# Antibody Fv variants against a DUF2513 domain-containing protein

The target was a DUF2513 domain-containing protein from Methylobacteriaceae.

Target sequence: MKRDMDLVRDLLLHIEGLLGRPGTNYLLEGWNDDMRLPGWEPEMVNHHLKMLADGGLIELCRSQPAGTGVMTMGLSWDGRDFLDTVRDPEVWKRTKEGASKMGGWTFGLLKDLGTAYLKHVAKERLGLDL

Starting Fv, numbered sequentially along each chain: VH: EVQLVQSGAEVKKPGESLKISCKGSGYTDDDIVVGWVRQMPGKGLEWMGMILILFSVPRYSPSFQGQVTISADKSITTAYLQWSSLKASDTAMYYCARVEKIDGVLVLDPWGQGTLVTVSS VL: DIVMTQTPLSSPVTLGQPASISCRSSQSLVDDDGNTGLSWLQQRPGQPPRLLIYKVSNRFSGVPDRFSGSGAGTDFTLKISRVEAEDVGVYYCMQSVQAPLTFGGGTKVEIK

The predicted pose of the binder on its target:
Amino acid sequence: MKRDMDLVRDLLLHIEGLLGRPGTNYLLEGWNDDMRLPGWEPEMVNHHLKMLADGGLIELCRSQPAGTGVMTMGLSWDGRDFLDTVRDPEVWKRTKEGASKMGGWTFGLLKDLGTAYLKHVAKERLGLDL
Amino acid sequence: EVQLVQSGAEVKKPGESLKISCKGSGYTDDDIVVGWVRQMPGKGLEWMGMILILFSVPRYSPSFQGQVTISADKSITTAYLQWSSLKASDTAMYYCARVEKIDGVLVLDPWGQGTLVTVSS
Amino acid sequence: DIVMTQTPLSSPVTLGQPASISCRSSQSLVDDDGNTGLSWLQQRPGQPPRLLIYKVSNRFSGVPDRFSGSGAGTDFTLKISRVEAEDVGVYYCMQSVQAPLTFGGGTKVEIK
């Protein structure tokens, strides 16, 4: 199953947009209607949900389903921080380009590059030293 | 034409520190990635890691993580390879090479001329 | 890590005769975009490596047409149609599909 940087970001954005009451757990499952992401197959979605869980970008509930899908309480602190770093489309585009020259990617690499490009773009557009 | 020029040969004793350099010129963009490759005497090539020079973002081969430091100075377009405490087993030729994407794939071109590091008592 | 295995380790060749070098990877070198990240490097005695072939079969600028690459998936071949004295050296395959980049063990081409 391929890993796709854009699906990682698209999933984080989607999960951020889910609304819930305090104490509500969500079953995220690629075949569910609320997990319909345009352009992505349900099996790809499920594979990347597991990657987000393994990488600590979503908060896992104690109990998990035996099959596909992930029981989550939403984005973790690290997941929110990652998403905020790469939220801007220009920063994301440049982050992906940098990562593609480094022979593969991890969430750590994307975060490091995203942070650097975010600061670089802020300096170019606004003259800010972050 | 892109060129990489490495610092000169080094003769060191175990326990000494060392920092060797790879200075690039002729670049047409800012997203420059330089890799480091070790060749032990009479042996093949080993990937050590690489760095995106503009932001000093290094990545290490697992075999070299914690063994060396890869760093950069963007103002002079230079990458560095550094040891805090050399061992005799660090005796090798060290090459830098630009990591570039050509026709959708990564290649190593050009290569620096190499820096011979000899570590002996 | 993707393991790259080259054969033979040494290829003594009569001047003007062909040489063939094999490289096998432990997994497919086809990336998500369908590109195959396999390169061949030449290291002449006393010199740094240089790029010969990239993307399986594309000769790099300045590489003579007696060098050709072929293969797919996990099995690749470098051929020298007529070995010349200047072709003496060690040849390496390299994968650049995923970090860490990895090299084959090398094949020494020499004139017998």

All structures and binding effects here were computed, not measured.

## VH V99T

VH V99, in CDR-H3, only grazed target K101. With V99T, the binder likely ranked above the starting Fv, and this design became the template, the best so far and the basis for further mutations.

The threonine made no closer contact, but VH R59 rearranged in CDR-H2. It gave up packing on target M102 and L109 and a hydrogen bond to the G108 backbone, and bonded instead to the backbone of target M102, G103 and G104. The benefit may therefore have been indirect.

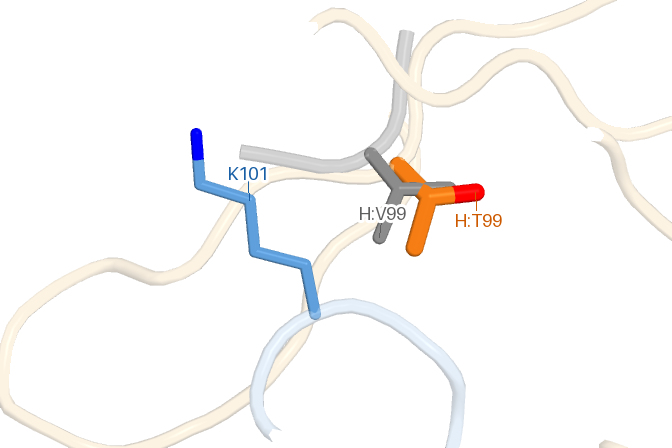
VH V99T beside target K101, with the old side chain gray, the new one orange and the target's residues blue. Only one of the repeated predictions is pictured each time, with dashes for its possible hydrogen bonds; a bond that most other predictions lack is treated as absent in the text.

## VH V33L and VH R59I

VH V33, in CDR-H1, lay against target K101 and M102, while VH R59 hydrogen-bonded to the target backbone from M102 to G104. Think of V33L with R59I as a large predicted downgrade to binding. The template was kept.

The complex could not be modelled reliably. Isoleucine's side chain cannot donate hydrogen bonds, which made it a plausible cause, but the two mutations were not separated.

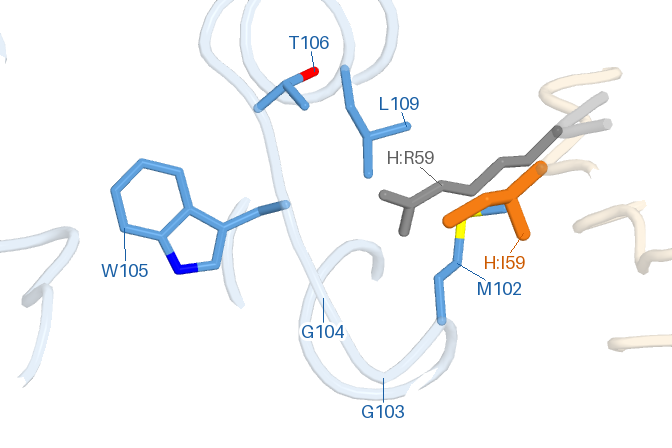
VH R59I with target M102 through T106 and L109.

## VH T99D and VH L106Y

In CDR-H3, VH T99 brushed target K101 and VH L106 packed against it. The predicted outcome of T99D with L106Y was a looser binder than the template, so neither was retained.

The aspartate had no consistent contact. The tyrosine rested on target S100 and G103 and bonded to the S100 backbone. Despite some added CDR-H2 packing, the salt bridge from VH E100 to target K101 disappeared, as did the hydrogen bonds from VH R59 to target G104 and VL A99 to target G103. Disturbing that target loop probably cost more than the new contacts returned.

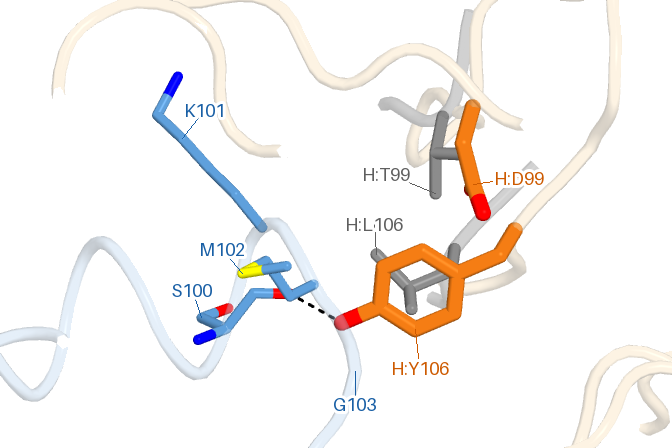
VH L106Y and T99D with target S100, K101, M102 and G103.

## VH L52V

VH L52, in CDR-H2, was just within reach of target M102, L113 and Y117. With L52V, the binder likely ranked below the template, and leucine stayed.

The valine packed on target M102, VH V57 met target D112, and VH D30 and D31 formed salt bridges with target R94. These apparent gains did not explain the decline.

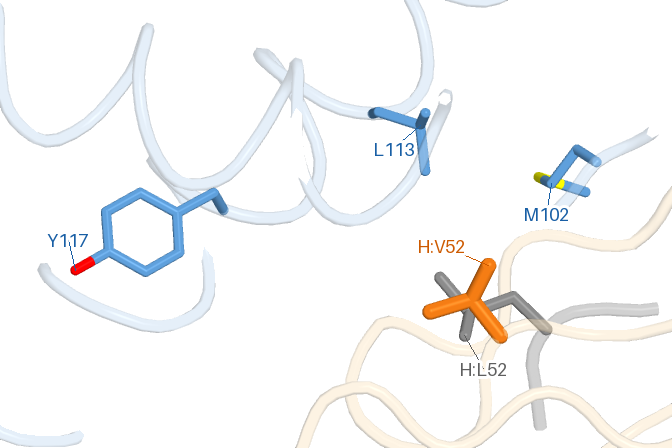
VH L52V with target M102, L113 and Y117.

## VH R59Y

This design changed only VH R59, the hydrogen-bond donor to the backbone of target M102, G103 and G104. Think of R59Y as a large downgrade to predicted binding. It was not carried forward.

No trustworthy pose emerged. Tyrosine, like isoleucine, lacks the charged guanidinium group that can engage several carbonyls at once, so the arginine probably anchored the Fv on this glycine-rich loop.

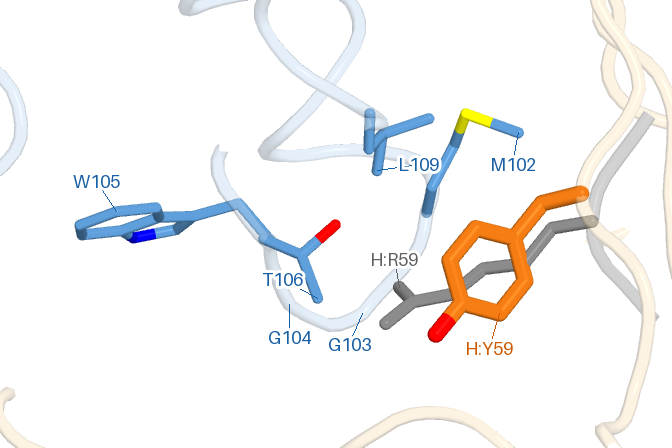
VH R59Y with target M102 through T106 and L109.

## VH P58T

VH P58, in CDR-H2, made only glancing contact with target M102. With P58T, the binder likely ranked above the template and took its place.

The threonine was equally peripheral, and the contacts offered no explanation. Removing proline's backbone constraint may have let the neighbouring VH V57 and R59 sit more comfortably.

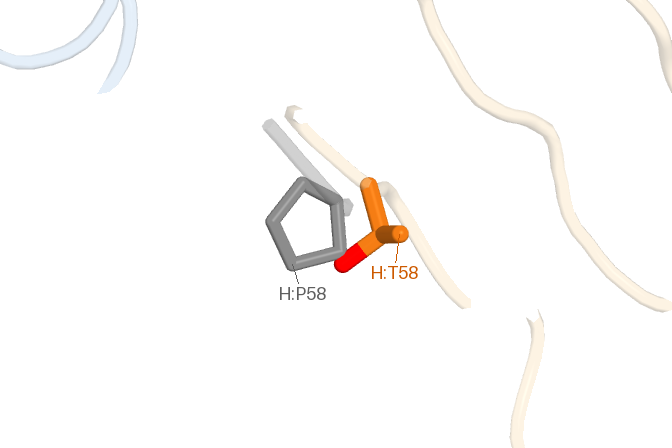
VH P58T, with no target residue near enough to be drawn.

## VH L52Y

VH L52, still at the edge of target M102, L113 and Y117, was changed to tyrosine. Think of L52Y as neutral for predicted binding. The template stood.

The ring packed against target M102 and L113, and the residue hydrogen-bonded to target Y117. VH D31 lost its own bond to Y117 and formed a salt bridge with target K101. The design seemed to have traded interactions of similar worth.

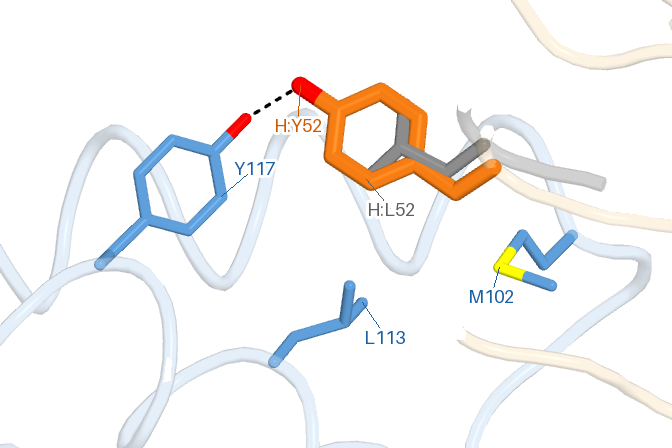
VH L52Y with target M102, L113 and Y117.

## VH F55L and VL V97L

VH F55, in CDR-H2, lay on the helical target residues A116, Y117 and H120, while VL V97, in CDR-L3, skimmed target G103 and G104. The predicted outcome of F55L with V97L was a binder on par with the template, and the pair was not adopted.

VH L55 kept target A116 and Y117 but missed H120, and VL L97 had no lasting contact. VH R59 lost its bond to target G104 but gained packing on M102 and L109, and VH L52 also closed on M102. Gains and losses may have cancelled.

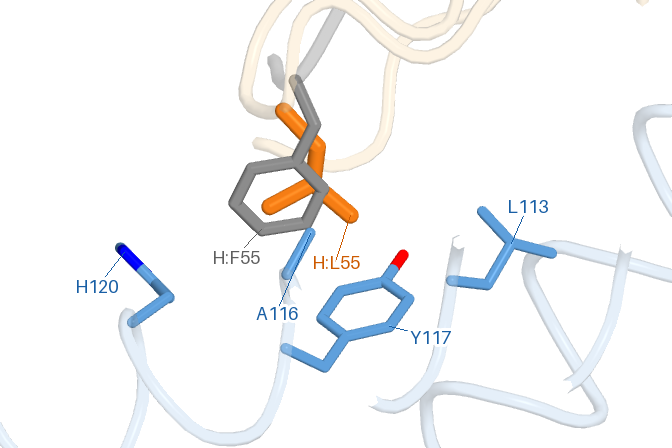
VH F55L with target L113, A116, Y117 and H120.

## VH V33F and VH L54R

VH V33 packed on target K101, whereas VH L54, in CDR-H2, had no regular partner. With V33F and L54R, the binder likely ranked above the template, and both were carried forward.

The phenylalanine spanned target G98, K101 and M102, and the arginine lay against target H120. VH V57 and R59 added packing, and VH K101 bonded to target S100. VH D31 lost a backbone hydrogen bond to target K101 but escaped the like charge of target E97, while VH E100 lost its salt bridge. Fuller coverage of the helices and less repulsion plausibly helped, though this design alone could not apportion the credit.

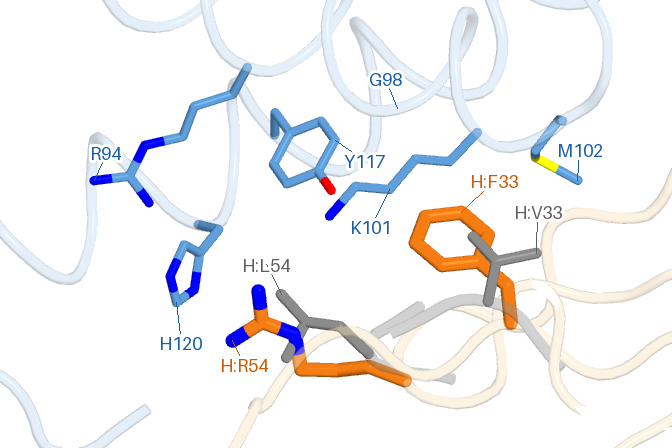
VH V33F and L54R with target R94, G98, K101, M102, Y117 and H120.

## VH K101R

VH K101, in CDR-H3, hydrogen-bonded to target S100 and leaned on the target's own K101. Think of K101R as a predicted downgrade to binding. The lysine stayed.

The arginine kept both contacts and added packing and a backbone hydrogen bond at target S100, while VH E100 regained its salt bridge to target K101. Nothing in these contacts accounted for the poorer result.

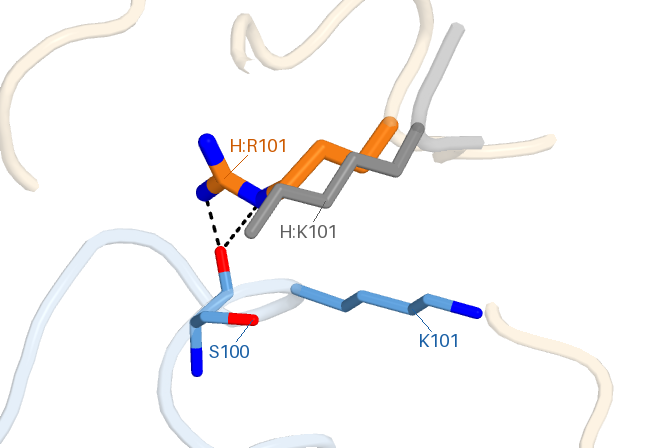
VH K101R with target S100 and K101.

## VH T99D

VH T99, still in marginal contact with target K101, was now changed to aspartate on its own. The predicted outcome was a looser binder than the template, which was retained.

The aspartate hardly reached target K101 either. The VH E100 salt bridge returned, VH K101 packed on target S100, and VL D32 met target R3. Since threonine had beaten valine here, polarity seemed acceptable, but a full charge may have been costly to desolvate.

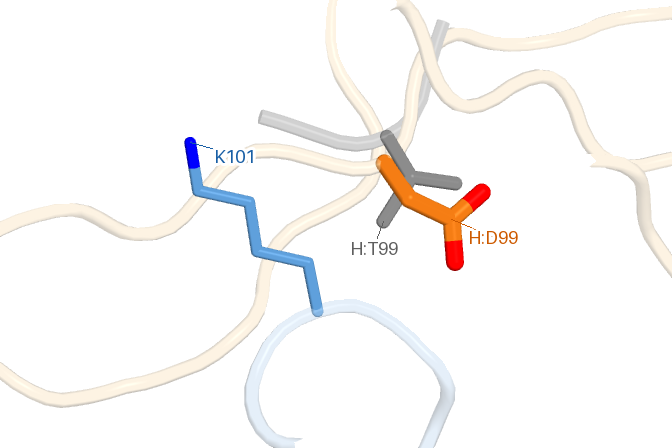
VH T99D beside target K101.

## VL D32E

VL D32, in CDR-L1, rested against K2 near the target's N-terminus. With D32E, the binder likely ranked alongside the template, so aspartate stayed.

The glutamate kept that packing and added a backbone hydrogen bond with target K2. Either acid seemed to suit this basic segment, perhaps because an extra bond to a chain end is worth little.

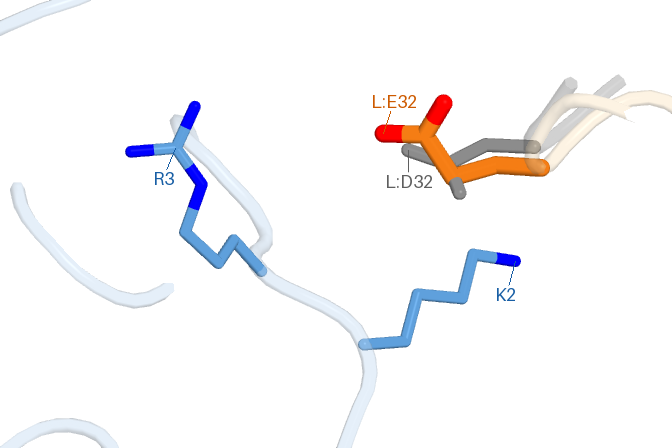
VL D32E with target K2 and R3.

## VH R54Q

VH R54 lay against target H120. Think of R54Q as a neutral mutation for predicted binding. The template kept its arginine.

The glutamine made no persistent contact, so the arginine's packing appeared dispensable. That pointed to VH V33F as the likelier source of the earlier paired gain, although a benefit from removing VH L54 remained possible.

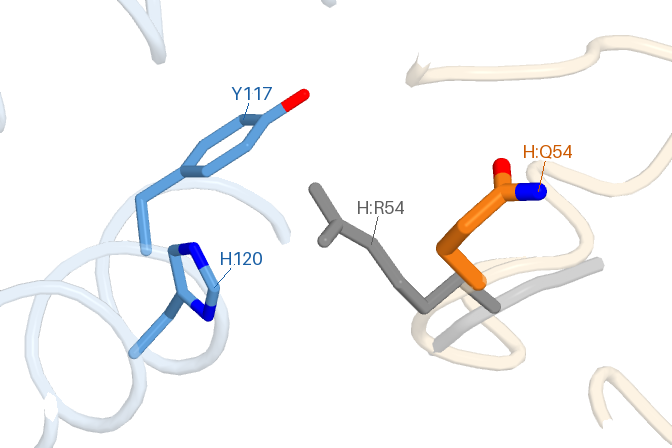
VH R54Q with target Y117 and H120.

## VH F55L

VH F55, covering target A116, Y117 and H120, was this time mutated alone. The predicted outcome of F55L was a looser binder than the template, and phenylalanine was kept.

The leucine reached the same residues, but VH D31 stopped packing on target Y117. The ring may have supported this patch better. Because F55L had been tolerated alongside VL V97L on an earlier template, its cost apparently depended on context.

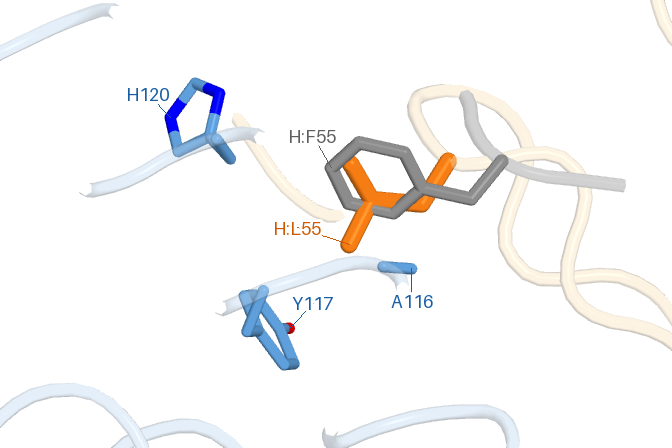
VH F55L with target A116, Y117 and H120.

## VH D31S

VH D31, in CDR-H1, both packed against target Y117 and hydrogen-bonded to it. With D31S, the binder likely ranked below the template, and the mutation was dropped.

The serine held no stable contact. It was probably too short to replace the carboxylate as an acceptor for the tyrosine hydroxyl.

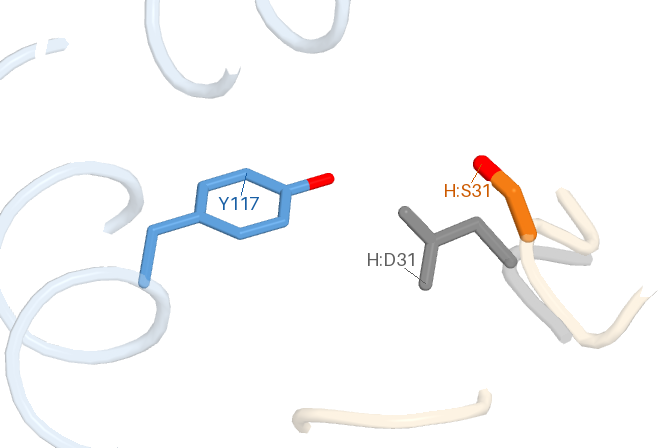
VH D31S beside target Y117.

## VH T58Y

VH T58 lightly touched target M102 and L109. Think of T58Y as an expected downgrade to binding. Threonine remained.

The tyrosine only grazed target M102, and VH R59 lost its packing on that methionine. As with proline, the effect may have run through the neighbours, this time from added bulk beside the arginine.

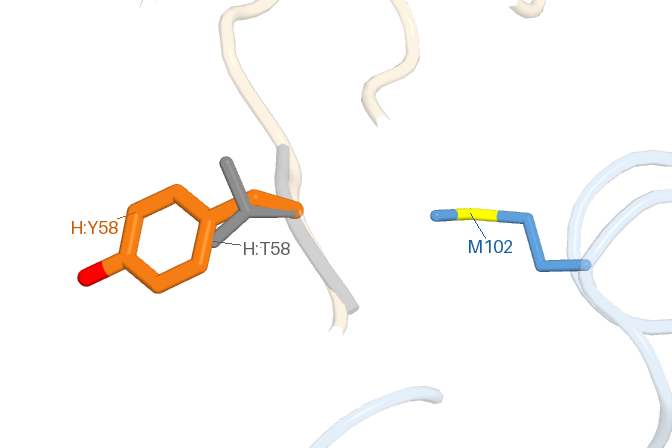
VH T58Y beside target M102.

## VL A99Q

VL A99, in CDR-L3, sat against target G103 and shared a backbone-to-backbone hydrogen bond with it. The predicted outcome of A99Q was a looser binder than the template, so alanine was kept.

The glutamine bonded to the target M102 backbone instead. VH R59 let go of target M102, G103 and G104 and turned to the G108 backbone and a salt bridge with D112, while VL D32 paired with target R3. The longer side chain probably competed with the arginine for the loop.

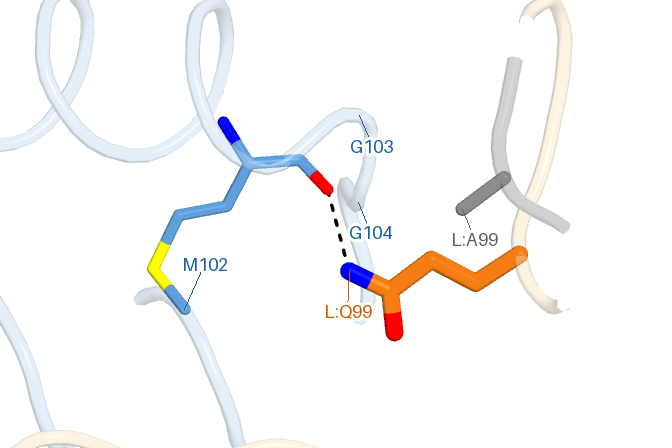
VL A99Q with target M102, G103 and G104.

## VH V33F, L54R, P58T and V99T together

The best design carried these four VH mutations and an unchanged VL. It was predicted to bind far better than the starting Fv, and its interface was modelled with confidence.

Its sequence: VH: EVQLVQSGAEVKKPGESLKISCKGSGYTDDDIFVGWVRQMPGKGLEWMGMILIRFSVTRYSPSFQGQVTISADKSITTAYLQWSSLKASDTAMYYCARTEKIDGVLVLDPWGQGTLVTVSS VL: DIVMTQTPLSSPVTLGQPASISCRSSQSLVDDDGNTGLSWLQQRPGQPPRLLIYKVSNRFSGVPDRFSGSGAGTDFTLKISRVEAEDVGVYYCMQSVQAPLTFGGGTKVEIK

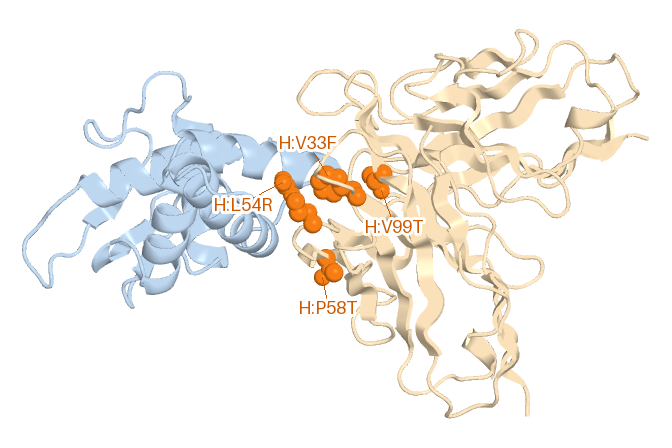
The whole final complex, with the target pale blue, the binder pale orange and the side chains that differ from the start as orange spheres.

Above all, the predictions favored a binder that held the target backbone from M102 to G104. That called for arginine at VH 59 and a small residue, alanine, at VL 99. Threonine did best among the residues tried at VH 58 and VH 99, probably through indirect support.

On the target's helices, they favored phenylalanine at VH 33 over G98, K101 and M102, phenylalanine at VH 55 over A116, Y117 and H120, and aspartate at VH 31 to bond with Y117. Hydrophobic VH M50, V57 and L106 completed the packing, and lysine at VH 101 suited target S100. There was latitude for tyrosine at VH 52, glutamine at VH 54 and glutamate at VL 32.

The predictions argued against replacing VH R59, adding bulk at VH 58 or VL 99, placing an acid at VH 99 or arginine at VH 101, and shortening VH 31 or VH 52. Extra salt bridges were a poor guide, since several designs gained them and were still predicted to bind less well.